How can a small helical protein hold on to a surface where tryptophans, prolines and leucines lie among charges of both signs? It has to cover the nonpolar patches without stranding a charge or meeting it with one of the same sign. The surface here belongs to an AraC-type DNA-binding protein from Hyphomicrobiales (the sequence may be just one domain of it), and the binder is an 89-residue minibinder. All structures and effects on binding are computed predictions, not measurements.

Target sequence: METSEAQLHEQLQGKKPVPSLKFSTEPFQKKEQFDAWCDFTTTMSDLKSVAPVTEGFRGRVTSYHLDRLLLTNFELSPMSFTFTKEIVRKSNFDHWCLSIATKGSALSQSDTGSFRATPGKLVLHSYAKPFVGAMDDISYAGLFFSRDDFWDIADALDQNEHQEVSGPMSSIVGDFILSLNNRIDSLTRTESIAVSEAFGHLVRAMVRQTPDALEEAKAPIAAAQFDRARRFIANNLKSPNLSPEMICAGLGISRRQLYYLFGRHGGVVNFIRNRRLAACYNALTRGDEKKLVSSVAYEFGFTNSSTFCRQFQSRYGFSPTEARSAWLSRQKLPGEENGTLSDWLGWLSDA

Starting binder: DQERLREELRELAKEFFRLLLDTIRDSDSESLRRYARLSVEELPEFMKNVNDDNLERALRDLRREFRQFRFYLRFHRRLDRFDRRRRRR

This is the structural model for those sequences.
């Protein structure tokens, strides 16, 4: 029964708080504060402090995981930032951010647009393209969301990226972000999931009110098919029989439609492989030191240990054995490029 | 088939419960300990309400929550790196 199923799900999410990440440079010595901030945010951008590093750098972040959204608050000393083509290529971070400042200002520029963030102005930007800019003692809140969760309006968002978002819906979305930010510590995990769904409807309404954006938006039917396909893959990820044919049969869609849905991922086979590699990474970094690396690979549908190791190495820059050893010893791996904030933001892509 | 699913659910719940208790005992993060304490309170009520009609959904939901908790734990390991660096200076 519907009530029974909804209540069961809510019992697992219940009264517990929204998962959160908090970091501040304040406890560090002044001369180390900027380096600590850069280490925390590695792969977000190249940063330069405006003031001499020895004078200190205030960096504070609080981020909340609302299922399909991350609500992130920043308080930052003046700095410049560069998000290069190399960082874009090396990161798996392709999210959009809708943000609103409460104090201070920022300028940002990409090849598709520019914006000046000032208090009360809603801005949209993407981490899928390079950008540069600077900020001046800013406080702001942003909602991060993935391209996969907003697959149907991704092209429409790209046409409006790196700009101030105007119009009456932008004021409503900005007020939503600020209200959520003020109340997030009072929300339960169940409530935050409902909020995440509500934001999805608001963003889609905002996008679909402009004539050009309406033409770029994908049909709701295709968006539902993409979500069902992602869910089908997640539920069958461990099966060595998972294939494009199995997905097509399970969902009642054609191979042509399946390739259309996963075009941005380089095809459904590539999507499956990357999800399997991520699952193996997480299994290896949980401290179960008794499992063989090959057993983990086999559990997640790889059929050849050597192929798994090569693909894992290619994706992460280190071997599966190195990943487990570094986790057990709580060390950062050589060649690991993601900082803690980038990994946290990447959680949206892995969920 | 139903008996296999029940056994999988019991084993996952035992593993999850052990991980939650270990987290309460061992973690330096108060926010993570609070999350774990509340999960310990919620898990028995969840298990009590599982029946034959909802068994497959219950297993799927518990797997998802266990996976989410393990992601959350992973990030606290990375935060410990910053704390160790701070203490060494």

Substitutions always refer to the binder. Each variant is made from the running best, initially the starting binder, and compared with it.

Problem: What does Q68L/D80P, both in helix 3, do to predicted binding?

Solution: It is predicted to weaken binding, and the running best stays. Binder Q68 hydrogen-bonds to target W347, and binder D80 forms a salt bridge with target R330. Neither new side chain can do the same, and the variant has no reliable placement. Proline may also disrupt the helix, but its effect cannot be separated from the leucine's.

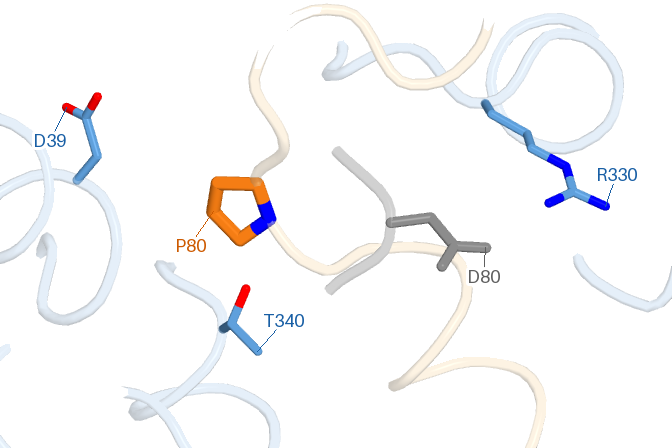
D80P, overlaid on the earlier pose near target D39, R330 and T340, with the old side chain gray, the new one orange and target residues blue. These views use one predicted model apiece and draw its polar contacts as dashes; only those that persist from model to model count as bonds in the text.

Problem: How does R34K/Y35L/R84N compare?

Solution: It ranks far worse and is dropped. In helix 2, binder R34 touches target P17, while binder Y35 lies against target K16, P17 and P19 and hydrogen-bonds to R189. Binder R84, in helix 3, bonds to the backbone of target R330. The variant's position is uncertain. Losing a flat ring that suits prolines is one plausible cause.

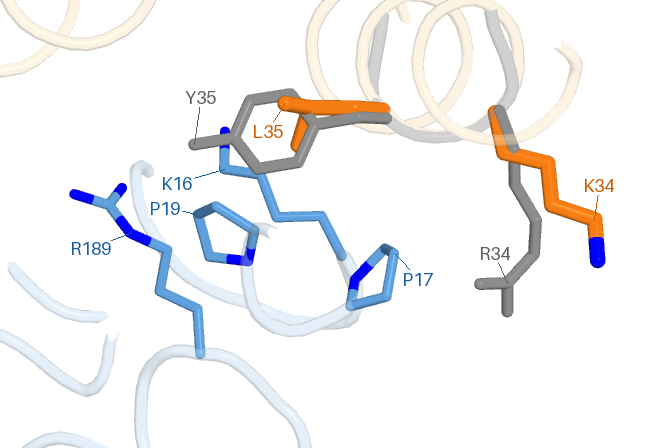
Y35L and R34K, overlaid on the earlier pose beside target K16, P17, P19 and R189.

Problem: What follows from F46I in helix 2 with R70L in helix 3?

Solution: Predicted affinity decreases sharply, so neither is kept. Binder F46 rests on target L8 and L12, and binder R70 lies against target R286 despite their like charges. No dependable pose emerges. Any relief from repulsion may be outweighed by isoleucine's shorter reach toward the leucines.

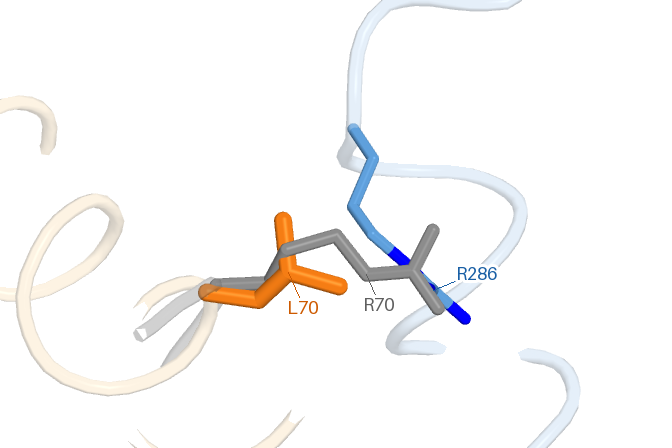
R70L, overlaid on the earlier pose near target R286.

Problem: Where does E42A/E65S/F71M rank?

Solution: It ranks far worse, leaving the running best unchanged. Binder E42, in helix 2, pairs with target K16 and bonds to the K15 backbone. In helix 3, binder E65 pairs with target R189 and bonds to Q13, while binder F71 contacts target W347 and D350. Removing both acids and the ring could explain why the variant cannot be placed with confidence.

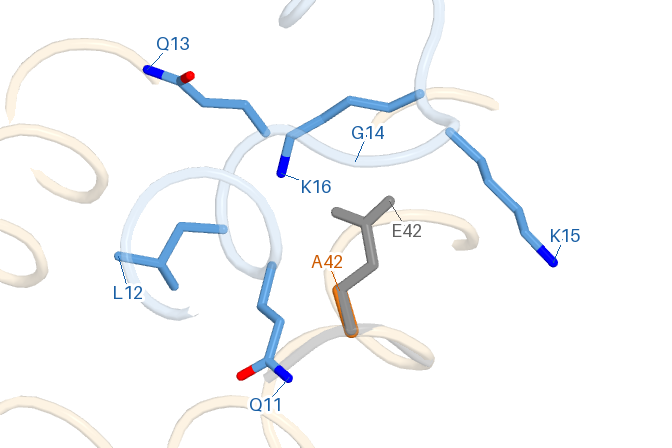
E42A, overlaid on the earlier pose beside target Q11 through K16.

Problem: What is the effect of N49H in helix 2 with F66Q in helix 3?

Solution: The pair is predicted to be damaging and is discarded. Binder N49 hydrogen-bonds to target Q11, whereas binder F66 only grazes target R286. The new pose is unresolved. Histidine may fit that hydrogen bond poorly, or F66 may support the binder's own fold; the contacts do not decide it.

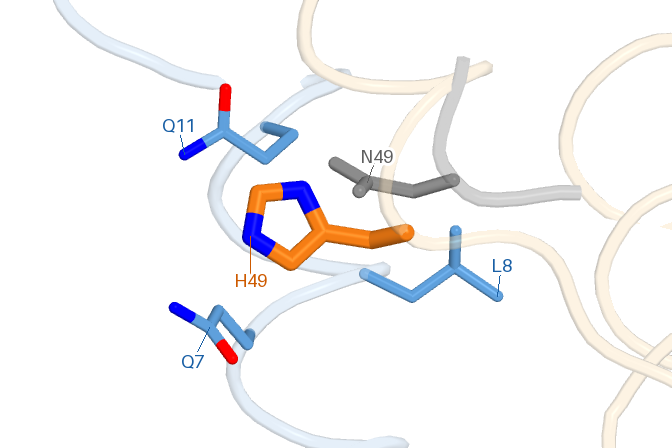
N49H with target Q7, L8 and Q11.

Problem: How does E42A/F71T fare?

Solution: It is predicted to weaken binding greatly and is set aside. The salt bridge to target K16 and the ring against target W347 are again removed, and no trustworthy pose results. Binder E65 is intact this time, so a large loss does not require changing it.

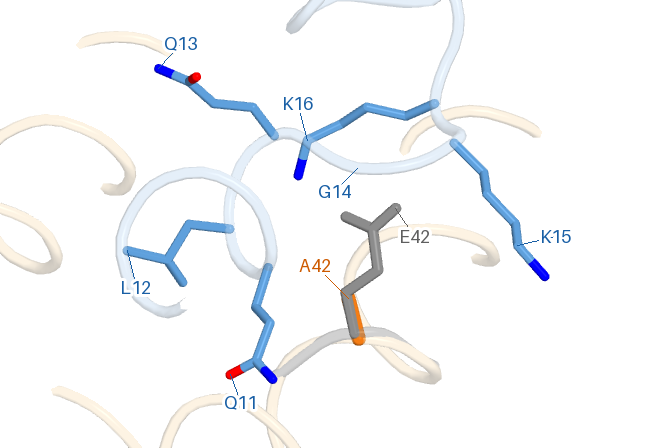
E42A, superimposed on the earlier pose near target Q11 through K16.

Problem: What happens with S31E in helix 2 and E65D/R78K in helix 3?

Solution: Predicted affinity increases, and this variant becomes the running best. Binder E31 brushes target S20, where serine had no steady contact. Binder D65 keeps the salt bridge to target R189 but leaves L12 and Q13. Binder K78 still pairs with target E336 and D343, though without arginine's bond to the N338 backbone. The pose shifts, taking binder R34 from target P17 to E5 and H9. Conserving the charges probably preserves the pairings, but the gain has no clear single source.

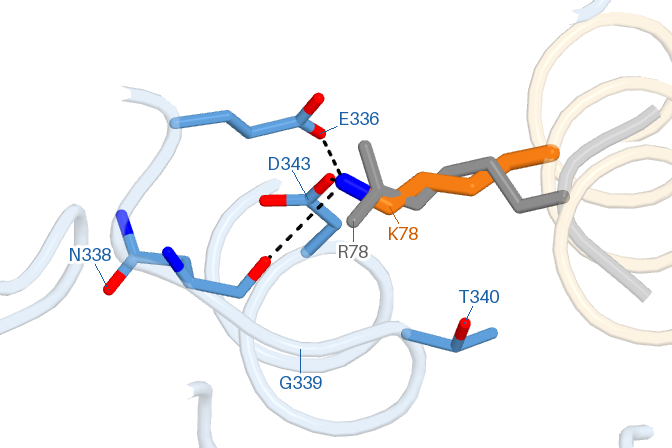
R78K among target E336, N338, G339, T340 and D343.

Problem: What is predicted for Y35G/E42M, both in helix 2?

Solution: The pair is predicted to be very damaging and is not carried forward. Glycine has no side chain to cover target K16, P17 and P19, and methionine has no charge to pair with K16. Glycine can also loosen a helix. Any of these may explain the lack of a credible pose.

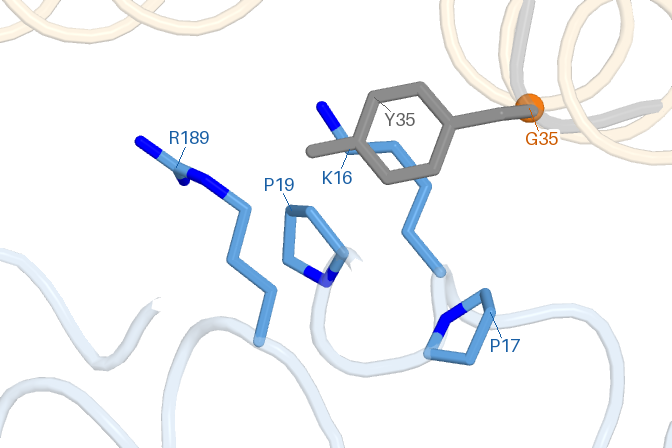
Y35G, overlaid on the earlier pose beside target K16, P17, P19 and R189.

Problem: How does E42W/R64F rank?

Solution: It ranks far worse, and the running best stands. Binder W42 gives up the salt bridge to target K16 for hydrogen bonds to H9 and Q13. In helix 3, binder R64 touches target D67 and I193 near the like-charged R189, whereas F64 rests against target H65 and R189. The pose moves, and binder R34 loses target E5 and H9. The new contacts apparently cannot make up for the lost charge pairs.

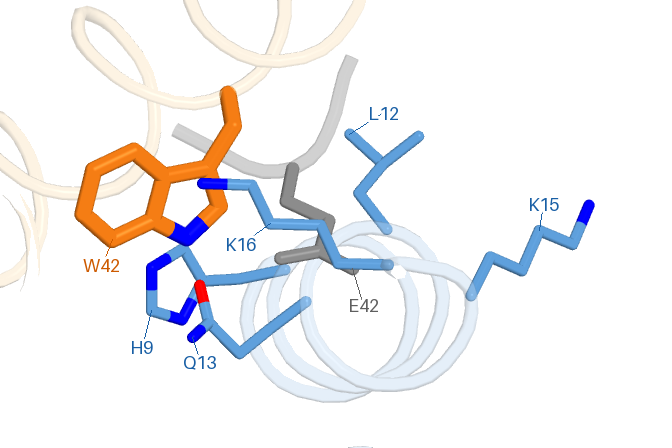
E42W with target H9, L12, Q13, K15 and K16.

Problem: What does Q68F/F75I, both in helix 3, do?

Solution: It is predicted to strengthen binding and becomes the running best. By now binder Q68 touches target H65 and hydrogen-bonds to R189; F68 instead nestles among target P19, H65 and W347, good partners for an aromatic ring. Binder I75 retains phenylalanine's contacts with target T340 and W344, exchanging L21 for D343. As the pose shifts, binder E42 regains the target K15 backbone and binder F46 regains target L8, while binder R34 leaves target E5 and H9. Better nonpolar fit is a likely reason, though neither substitution is tested alone.

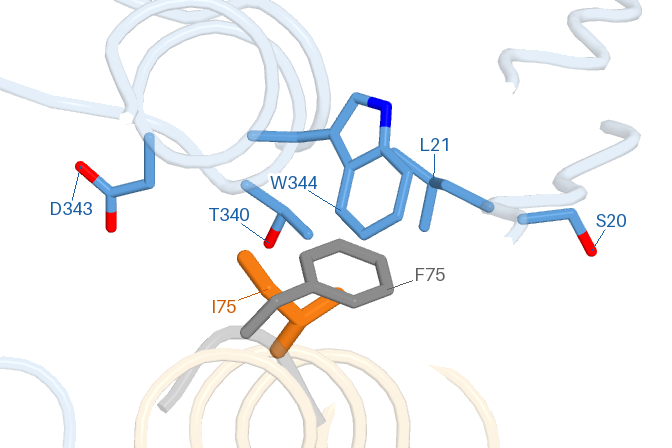
F75I with target S20, L21, T340, D343 and W344.

Problem: What is the outcome of E31I/F46L/I75N?

Solution: Predicted affinity decreases steeply, and the variant is rejected. Binder E31 now hydrogen-bonds to target S20, which an isoleucine side chain cannot do. Binder position 46 loses its ring against target L8 and L12, and position 75 turns polar beside target W344. With no secure pose to inspect, all three remain suspects.

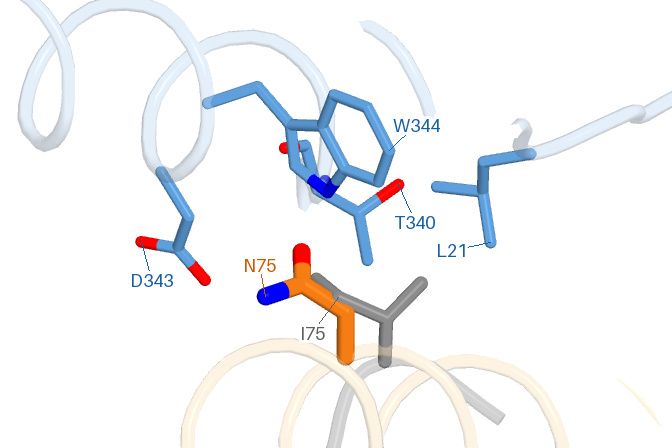
I75N with target L21, T340, D343 and W344.

Problem: How does F71L/K78E compare?

Solution: It ranks worse, so the running best is retained. Binder F71 spans target D343, W344 and W347, but leucine reaches only W347. Binder E78 hydrogen-bonds to target T340, yet forfeits lysine's salt bridges to E336 and D343 and brings a negative charge close to D343. Both reduced coverage and repulsion probably contribute.

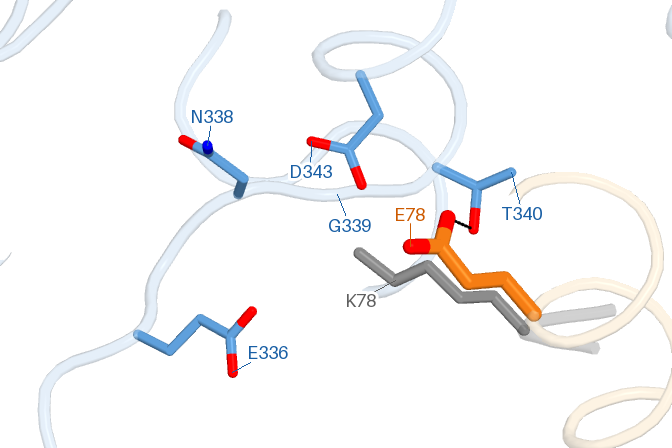
K78E among target E336, N338, G339, T340 and D343.

Problem: What comes of E45H in helix 2 with L62H/R85Y in helix 3?

Solution: The set is predicted to be tolerated, ranking about the same, and is not adopted. Binder H45 bonds to target E5 and touches L8 and H9, where glutamate only skimmed Q11. Binder H62 loses leucine's faint contact with target L12, and binder Y85 trades a salt bridge with target D39 for contact with F28. Binder E42 also loses its bond to the target K15 backbone. Gains and losses seem to cancel.

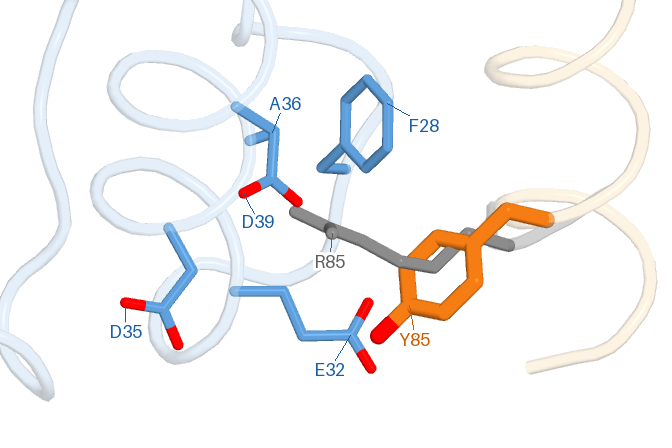
R85Y with target F28, E32, D35, A36 and D39.

Problem: What does L38A in helix 2 with R86Y in helix 3 bring?

Solution: The pair is predicted to be advantageous and gives a new running best. Binder A38 still touches target K16, as leucine does. Binder R86 contacts target P27 and F28, whereas Y86 lies along F28, E32, D35 and A36 and hydrogen-bonds to D39. Binder D65 gains a salt bridge to target K16, while binder R85 loses its own to target D39. Tyrosine's ring and hydroxyl appear to suit this mixed patch, although the alanine may share the credit.

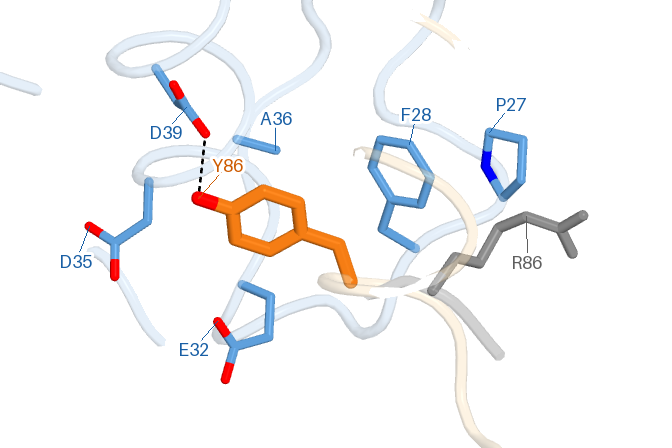
R86Y with target P27, F28, E32, D35, A36 and D39.

Problem: Where does D53R, in a loop, with D61I, in helix 3, rank?

Solution: Predicted affinity is essentially unchanged, and neither is kept. Binder R53 just reaches target M1, where aspartate had no steady partner. Binder I61 settles against target L8 and H9, where aspartate only brushed H9 and L12. Binder R67 meanwhile loses target A351, which may offset the added contact.

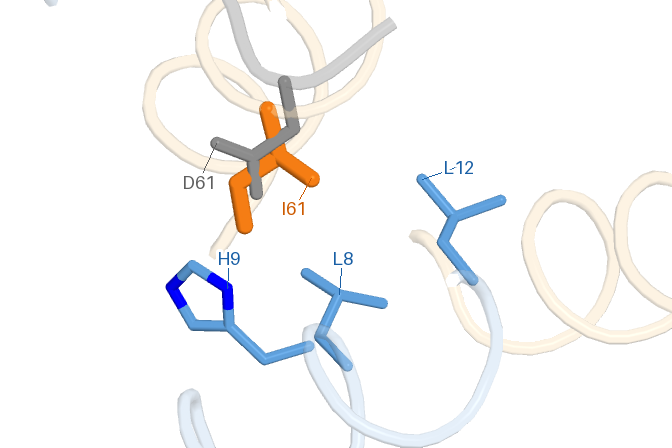
D61I with target L8, H9 and L12.

The overall best carries S31E/L38A/E65D/Q68F/F75I/R78K/R86Y. It ranks far better than the starting binder, and its interface is predicted with confidence.

Final binder: DQERLREELRELAKEFFRLLLDTIRDSDSEELRRYARASVEELPEFMKNVNDDNLERALRDLRRDFRFFRFYLRIHRKLDRFDRRYRRR

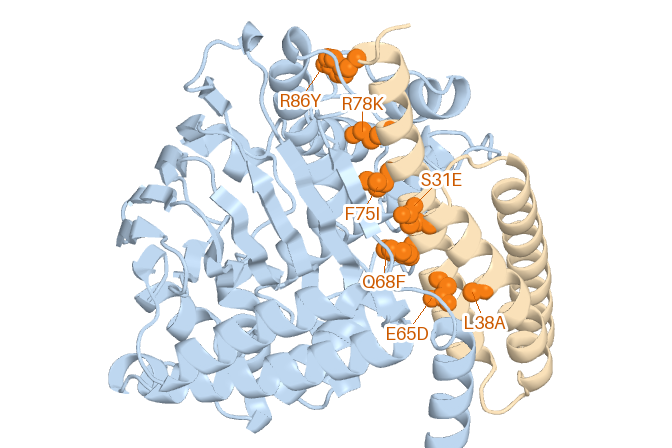
The final complex, with the target pale blue, the binder pale orange and side chains that differ from the start as orange spheres.

Because every variant combines substitutions, what this target wants from a binder must be inferred. Along helix 3, the predictions favor aromatic rings at binder 68 and 71 against target W347 and its neighbors, a nonpolar residue such as isoleucine at 75 beside target W344, and a positive charge at 78 for target E336 and D343. They also favor an acid at binder 65, near target K16 or R189, and tyrosine at 86, by target F28 and D39. Binder Y72, on target P19 and W344, and binder L79 and F82, on target F23 and F40, complete this face but are never varied.

Along helix 2, the predictions favor keeping tyrosine at binder 35 over target P17 and P19, glutamate at 42 for target K16, and phenylalanine at 46 against target L8 and L12. Glutamate at binder 31 pairs with target K22 in the final model, and alanine suffices at 38. The predictions disfavor variants that remove the rings at binder 35, 46 or 71, neutralize 42, make 75 polar, reverse the charge at 78 or put proline into helix 3.